Designing a minibinder for a Cerasicoccus DUF5069 protein

The target is a DUF5069 domain-containing protein from Cerasicoccus.

Target sequence: MKFVPLIPSTACGPLGVKHLPRLWLKVSLHTQDKLRKDYNGIGSGFDRMTLEALDIEQEAFENYITQERPTYIELEAWVNTHYGNKLDPRKIAALNRMIETYQHSAETRAQILDEAGIADDQSLMTASMLNNIDDWSNFHKAFLE

Starting minibinder: MSEEEKLRKLRELEDFAREVKTKIVLMRLSRDYYAENPEDERNKKAIKALDEMLKMAEKLYKQINDAYEEIKS

Structure prediction before any mutation:
């Protein structure tokens, strides 16, 4: 059975890095062949930006999760142990701001809201909010047909 | 760790726990909806998927709260 990654990009743990919990869930599911095909393990958007903000190589991140299958709290401990003295607060702040404020195109917003049956009154503009809605739409589509 | 940093981490963990709890509640409501017609094969698949997701979310919720209590103490 394959799963939708229901943690929003705006979530963060005590490390203060937004999207990192969602990235952890996506990669954990992907390495076990349990991620829905609608989702990539590590894409080119927020996933890549998060790893770049932490200066973590994609392969190192994937290998750790594949080999150790950590909990999220264990993942944060691993980041602190191997990257803690290199973490750049300015890069993390810039990432968090991007996660909070990035907006999808009007076309993508319209598509997501139409599929969800929600009128576009422009109260739901950010990619993070729209992707949250899209996750639920993707989950239920598998069972409505 | 400074008092300001401690309070920031605790607020972040509270927000994370609240987000996960919200998803748990929504998944339980969705599960109850499908469980109204449990003989439907598509509903059986949805119930099974939701039960596995709930199990993962409950574990994460516990870990977040444990981390919160550890920092608070």
């Amino acid at each position: 059975m394959k799963f939708v990654p229901l943690i929003p990009s705006t979530a963060c743990g005590p490390l203060g890095v937004k999207h990192l919990p969602r990235l952890w869930l996506k990669v954990s599911l992907h390495t076990q062949d349990k991620l829905r095909k609608d989702y990539n393990g590590i894409g080119s958007g927020f996933d890549r930006m998060t790893l770049e903000a932490l200066d973590i190589e994609q392969e190192a991140f994937e290998n750790y999760i594949t080999q150790e299958r950590p909990t999220y709290i264990e993942l944060e401990a691993w980041v602190n142990t191997h990257y803690g003295n290199k973490l750049d607060p300015r890069k993390i702040a810039a990432l968090n701001r991007m996660i909070e404020t990035y907006q999808h195109s009007a076309e993508t917003r319209a598509q997501i809201l139409d599929e969800a049956g929600i009128a576009d009154d422009q109260s739901l503009m950010t990619a993070s909010m729209l992707n949250n809605i899209d996750d639920w739409s993707n989950f239920h589509k598998a069972f409505l047909e | 760790m400074s008092e300001e940093e401690k309070l920031r981490k605790l607020r972040e963990l509270e927000d994370f726990a609240r987000e996960v709890k919200t998803k748990i509640v929504l998944m339980r409501l969705s599960r109850d909806y499908y469980a109204e017609n449990p003989e439907d094969e598509r509903n059986k698949k949805a119930i099974k998927a939701l039960d596995e997701m709930l199990k993962m979310a409950e574990k994460l919720y516990k870990q977040i709260n444990d981390a919160y209590e550890e920092i608070k103490s």

All structures and outcomes here are computed predictions, untested by experiment.

Q: With the starting design as the template, what does K9S do in the binder's first helix?

A: Predicted binding is sharply reduced. Binder Lys9 rests against the target's loop residue Pro14, and with serine no reliable complex emerges. Serine may be too short to replace lysine's hydrocarbon stem against the proline ring.

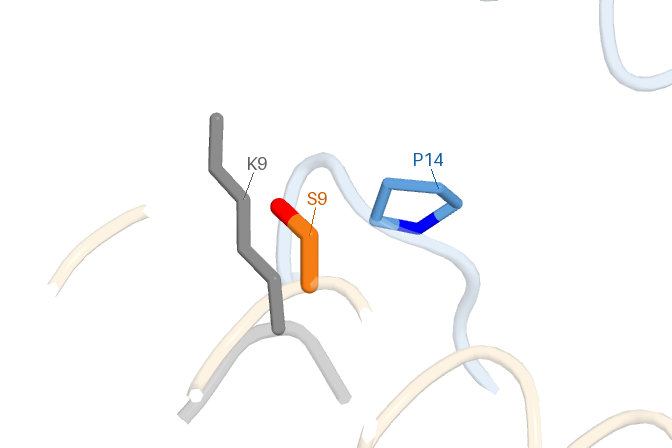
K9S beside target Pro14, with the old side chain gray, the new one orange and target residues blue. The close-ups each come from a single predicted structure, whose polar contacts are dashed; the text counts only contacts that most of the models share.

Q: How does L26K+R42K+Q63D fare?

A: It is predicted to be very harmful. In the template, Leu26 touches target Trp136, Arg42 meets Phe143 and hydrogen-bonds to the Leu144 backbone, and Gln63 touches Thr71. The variant's placement is uncertain. A charge against tryptophan could be costly, but no single mutation can be blamed.

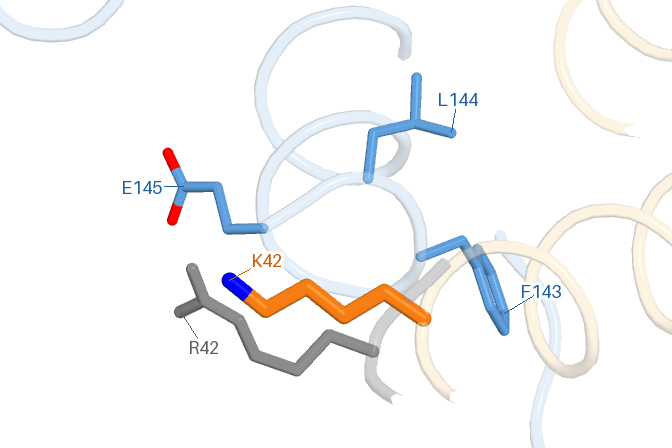
R42K near target Phe143, Leu144 and Glu145.

Q: What about L50W, in the second helix?

A: The predicted effect is strongly negative. Binder Leu50 lies against target Phe139, whereas the tryptophan variant has no dependable binding mode. The larger ring probably does not fit.

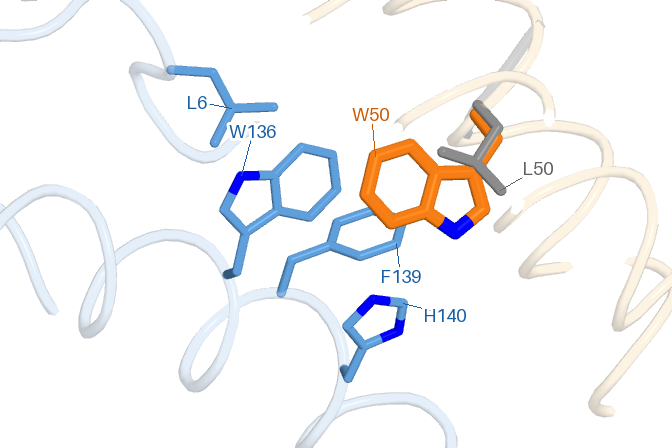
L50W, overlaid on the template's pose, with target Leu6, Trp136, Phe139 and His140.

Q: What follows from L26S+A49D?

A: Predicted binding is reduced. The binder sits differently, and neither new residue keeps a steady contact. Leu26 had covered target Trp136, and Ala49 had met Met1, Phe139 and Phe143. Serine's small size or aspartate's charge may suit these nonpolar surfaces poorly.

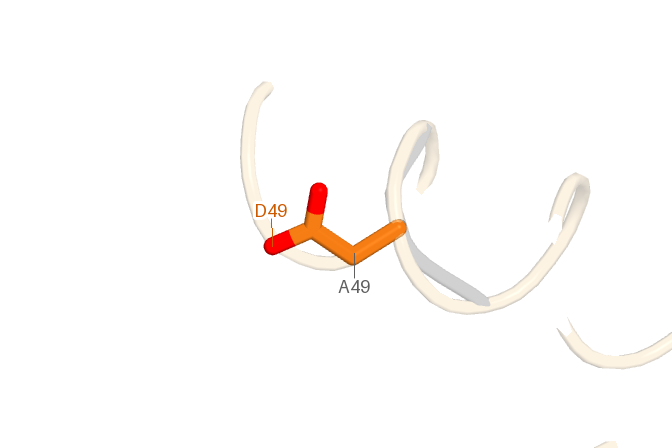
A49D, with the old binder overlaid on the new pose and no target residue near enough to draw.

Q: How does R8Q affect the design?

A: It is computed to be highly unfavorable, leaving no trustworthy complex. Binder Arg8 only grazes target Pro14 and Gly16, so its contacts do not explain the loss.

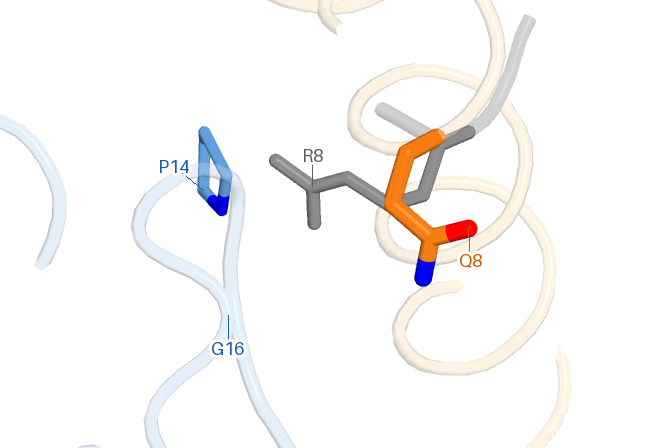
R8Q near target Pro14 and Gly16.

Q: What happens with R8V+A49L+M53E?

A: Predicted binding is greatly reduced, and the binder cannot be placed reliably. Besides altering peripheral Arg8 and enlarging Ala49, this variant replaces Met53, which nestles among target Phe3, Leu6 and Phe139. Burying glutamate there is a plausible cost, though not an isolated one.

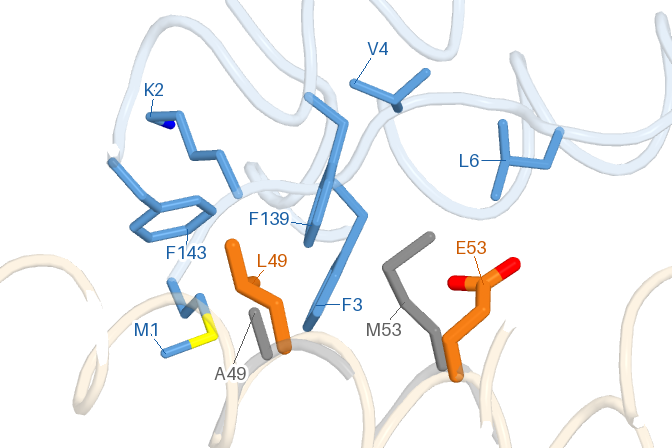
M53E and A49L, overlaid on the template's pose, with target Met1, Phe3, Leu6, Phe139 and Phe143.

Q: What does Q63D do alone?

A: Predicted binding is greatly improved, and this variant becomes the template. Asp63, in the second helix, touches target Thr71 just as glutamine did, while binder Lys23 gains a hydrogen bond to the target's Leu6 backbone. The shorter, charged side chain may let the binder settle differently, though the local contact offers no explanation. The earlier loss with this mutation therefore points to L26K, R42K or the combination.

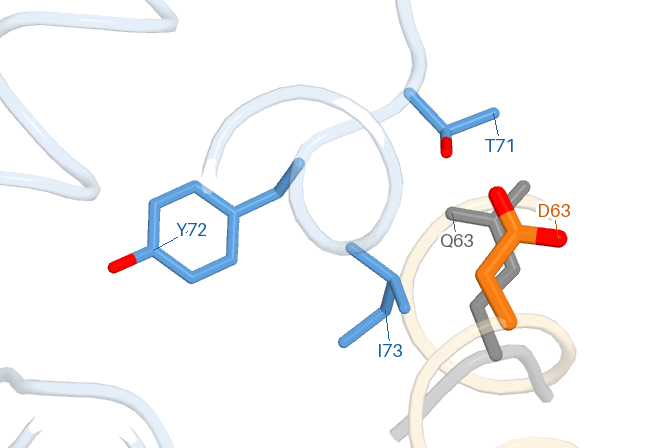
Q63D beside target Thr71, Tyr72 and Ile73.

Q: On this template, what comes of R42E?

A: The predicted effect is strongly negative, with no dependable complex. Binder Arg42 lies against target Phe143 and Leu144. Glutamate is shorter and may be repelled by the target's acidic tail, which ends at Glu145.

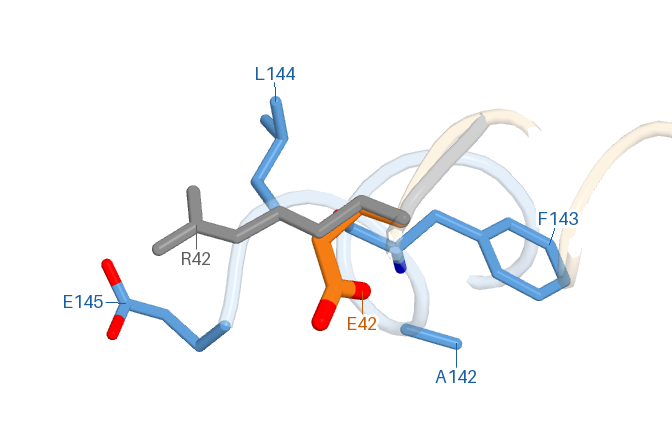
R42E, overlaid on the template's pose, with target Phe143, Leu144 and Glu145.

Q: And K23Y, midway along the first helix?

A: It is computed to be unfavorable. Binder Lys23 hydrogen-bonds to target Asn132 and the Leu6 backbone. Tyrosine trades those bonds for packing against Leu6, Pro8 and Trp136, while binder Met27 loses Leu6. A flexible donor seems to suit this site better than a rigid ring.

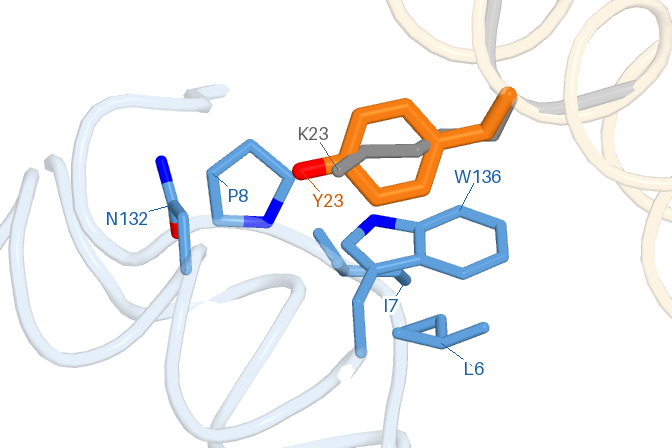
K23Y among target Leu6, Pro8, Asn132 and Trp136.

Q: How does E19Q compare?

A: Predicted binding is essentially unchanged, and the template stays. Binder residue 19 shifts from target Pro8 to Ala11, Leu60 reaches target Ile7, and Lys23 loses its bond to Asn132. The negative charge appears dispensable.

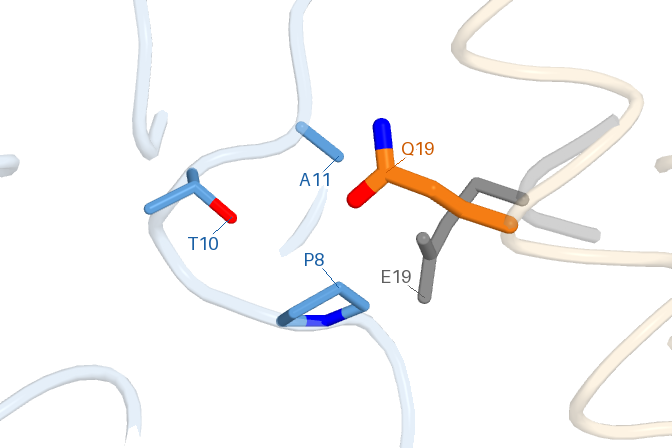
E19Q near target Pro8, Thr10 and Ala11.

Q: What is the effect of M27I+M53L+M56N?

A: It is predicted to be very harmful, leaving the binder's position uncertain. In the template, Met27 touches target Leu6, Met56 touches Phe3, and Met53 meets both as well as Phe139. Branched or polar replacements may follow this surface less well than flexible methionines, but their shares are unknown.

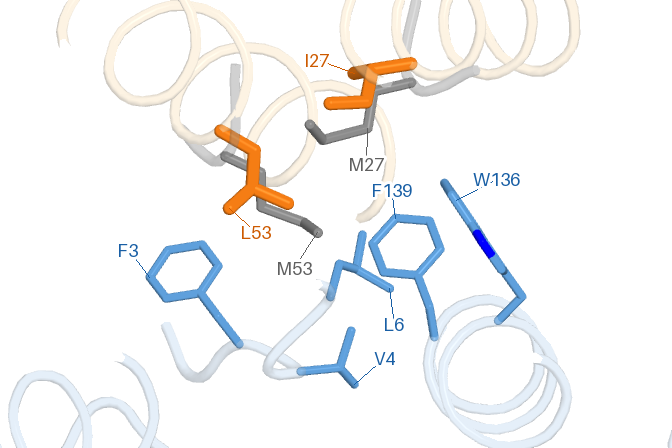
M53L and M27I, overlaid on the template's pose, with target Phe3, Leu6, Trp136 and Phe139.

Q: What does L26Q+A49I bring?

A: Predicted binding is improved, and both mutations enter the template. Where Ala49 touched target Met1 and Phe143, Ile49 meets Met1, Phe3 and Phe139. Gln26 only brushes Trp136, where leucine had packed. Binder Tyr34 moves its packing from His140 to Phe143, Glu52 reaches Met1, and Lys23 loses its hydrogen bonds. Fuller packing at 49 may outweigh the losses, though neither mutation is tested alone.

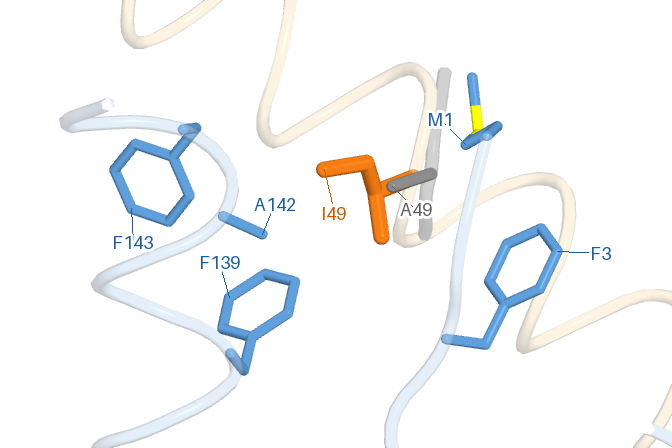
A49I among target Met1, Phe3, Phe139 and Phe143.

Q: Where does K45D+A46Y+M56K lead?

A: The predicted effect is severely negative, and no reliable complex forms. Binder Lys45 had bonded to the target's Ala142 backbone and, like Ala46, touched Phe143, while Met56 lay against Phe3. Crowding from tyrosine or a charge beside Phe3 could contribute.

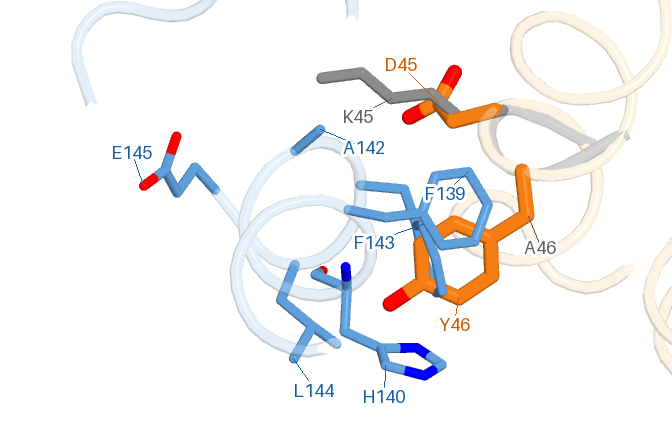
A46Y and K45D, overlaid on the template's pose, with target Ala142, Phe143 and Leu144.

Q: What about K23F?

A: Predicted binding is sharply reduced. Binder Lys23 now rests on target Leu6, whereas phenylalanine meets Ile7 and Pro8. Binder Glu19 slips from Pro8 to Ala11, and new contacts from Met27 and Arg42 do not compensate. Since this template's lysine makes no hydrogen bonds, the ring's shape may be the trouble, as with tyrosine.

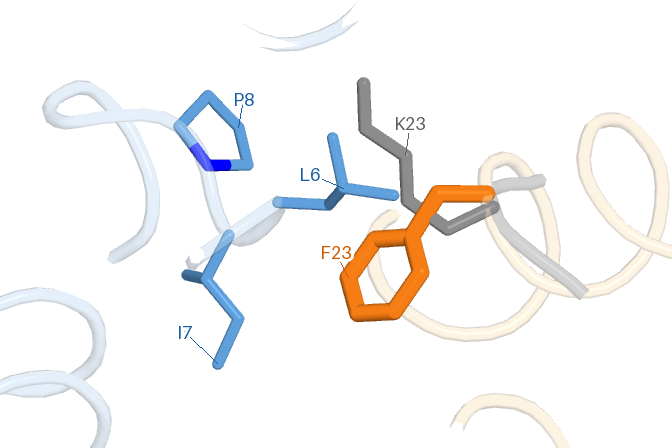
K23F beside target Leu6, Ile7 and Pro8.

Q: How does E12L+R42K+K45E turn out?

A: It is predicted to be helpful, and all three mutations join the template. Leu12 keeps glutamate's contact with target Pro14, offering the ring a nonpolar partner. Residue 42 moves from Leu144 to Phe143 and retains its positive charge. Residue 45 stays on Phe143 but loses its bond to Ala142. Elsewhere, binder Lys23 hydrogen-bonds to Asn132 again, Gln26 hydrogen-bonds to Trp136, and Met27 packs against Trp136. The credit belongs to the set.

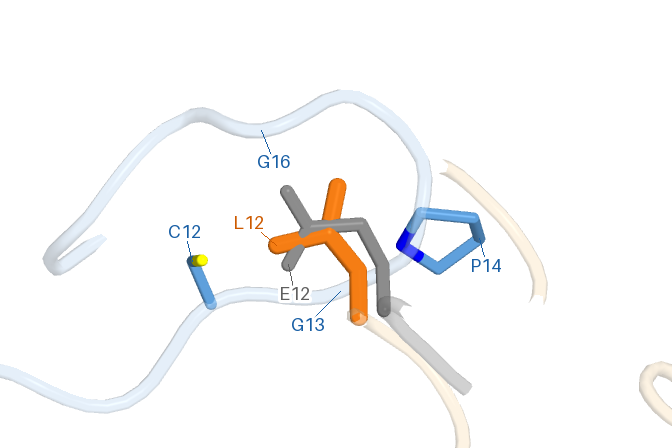
E12L near target Cys12, Gly13, Pro14 and Gly16.

Q: What does I49N change?

A: Predicted binding stays about level, so isoleucine remains. Asparagine keeps the contacts with target Met1, Phe3, Phe139 and Phe143 and adds a hydrogen bond to the Lys2 backbone. Binder Met56 gains Leu29, while Leu50 loses Trp136. The new bond may offset the cost of burying an amide.

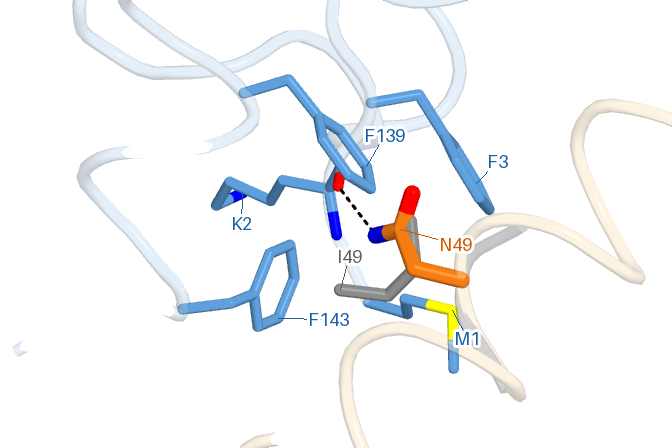
I49N among target Met1, Lys2, Phe3, Phe139 and Phe143.

Q: What results from L12K+M56V?

A: The pair is computed to be unfavorable. Lys12 extends beyond target Pro14 to Gly13 and Gly16, but Val56 only skims Leu25 and Phe3, against which methionine had packed. Binder Lys23 loses its bond to Asn132, Tyr34 loses Phe139 and Leu50 loses Trp136. Looser aromatic packing may be the cost, and either mutation could cause it.

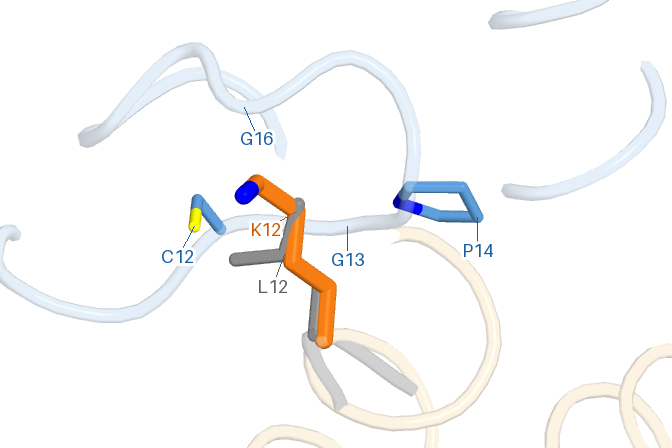
L12K near target Gly13, Pro14 and Gly16.

Q: What does E52W do?

A: It is predicted to be harmless but no better, and is not kept. Tryptophan touches target Met1 and Phe3, as glutamate did, suggesting that this second-helix position has room but little to gain from bulk.

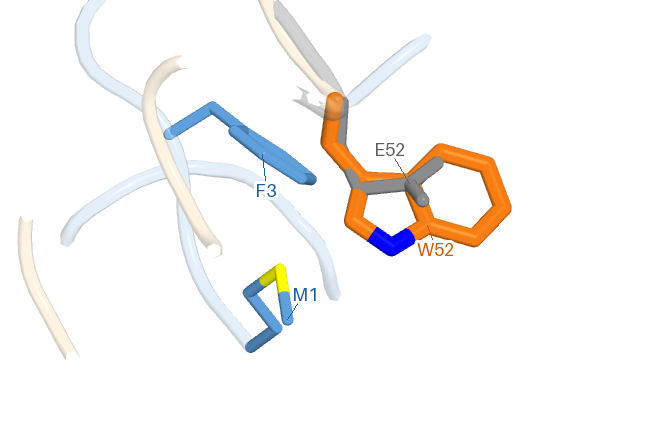
E52W beside target Met1 and Phe3.

The best design carries E12L+L26Q+R42K+K45E+A49I+Q63D. Its predicted binding is greatly improved over the start, and its interface is modelled with confidence.

Final minibinder: MSEEEKLRKLRLLEDFAREVKTKIVQMRLSRDYYAENPEDEKNKEAIKILDEMLKMAEKLYKDINDAYEEIKS

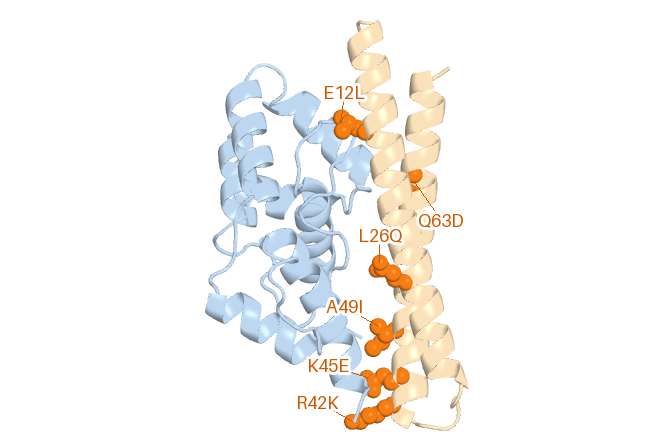
The final complex, with the target pale blue, the binder pale orange and the side chains changed from the start as orange spheres.

The predictions favor close nonpolar packing on the target's Phe3, Leu6, Trp136, Phe139 and Phe143, supplied by binder Met27, Tyr34, Ala46, Leu50, Met53 and Met56. Position 49 accepts isoleucine or a neutral, hydrogen-bonding asparagine. Nearby, the preferred polar residues are Lys23 toward target Asn132, Gln26 toward Trp136, and a positive side chain at 42 by the target's tail.

At the other end, the predictions favor keeping binder Arg8, with Lys9, Leu12 and Leu13 against target Pro14. Binder Phe16, never varied, meets Ala11, Cys12, Pro21 and Tyr72. Aspartate at 63, beside target Thr71, gives the clearest single gain, while positions 19 and 52 tolerate the changes tried.

The predictions disfavor aromatic rings at 23, tryptophan at 50, glutamate at 42, serine at 9 and glutamine at 8. Replacing the interface methionines, enlarging Ala46, or putting a charge at 26 or 49 also looks risky, though that evidence comes only from combined mutations.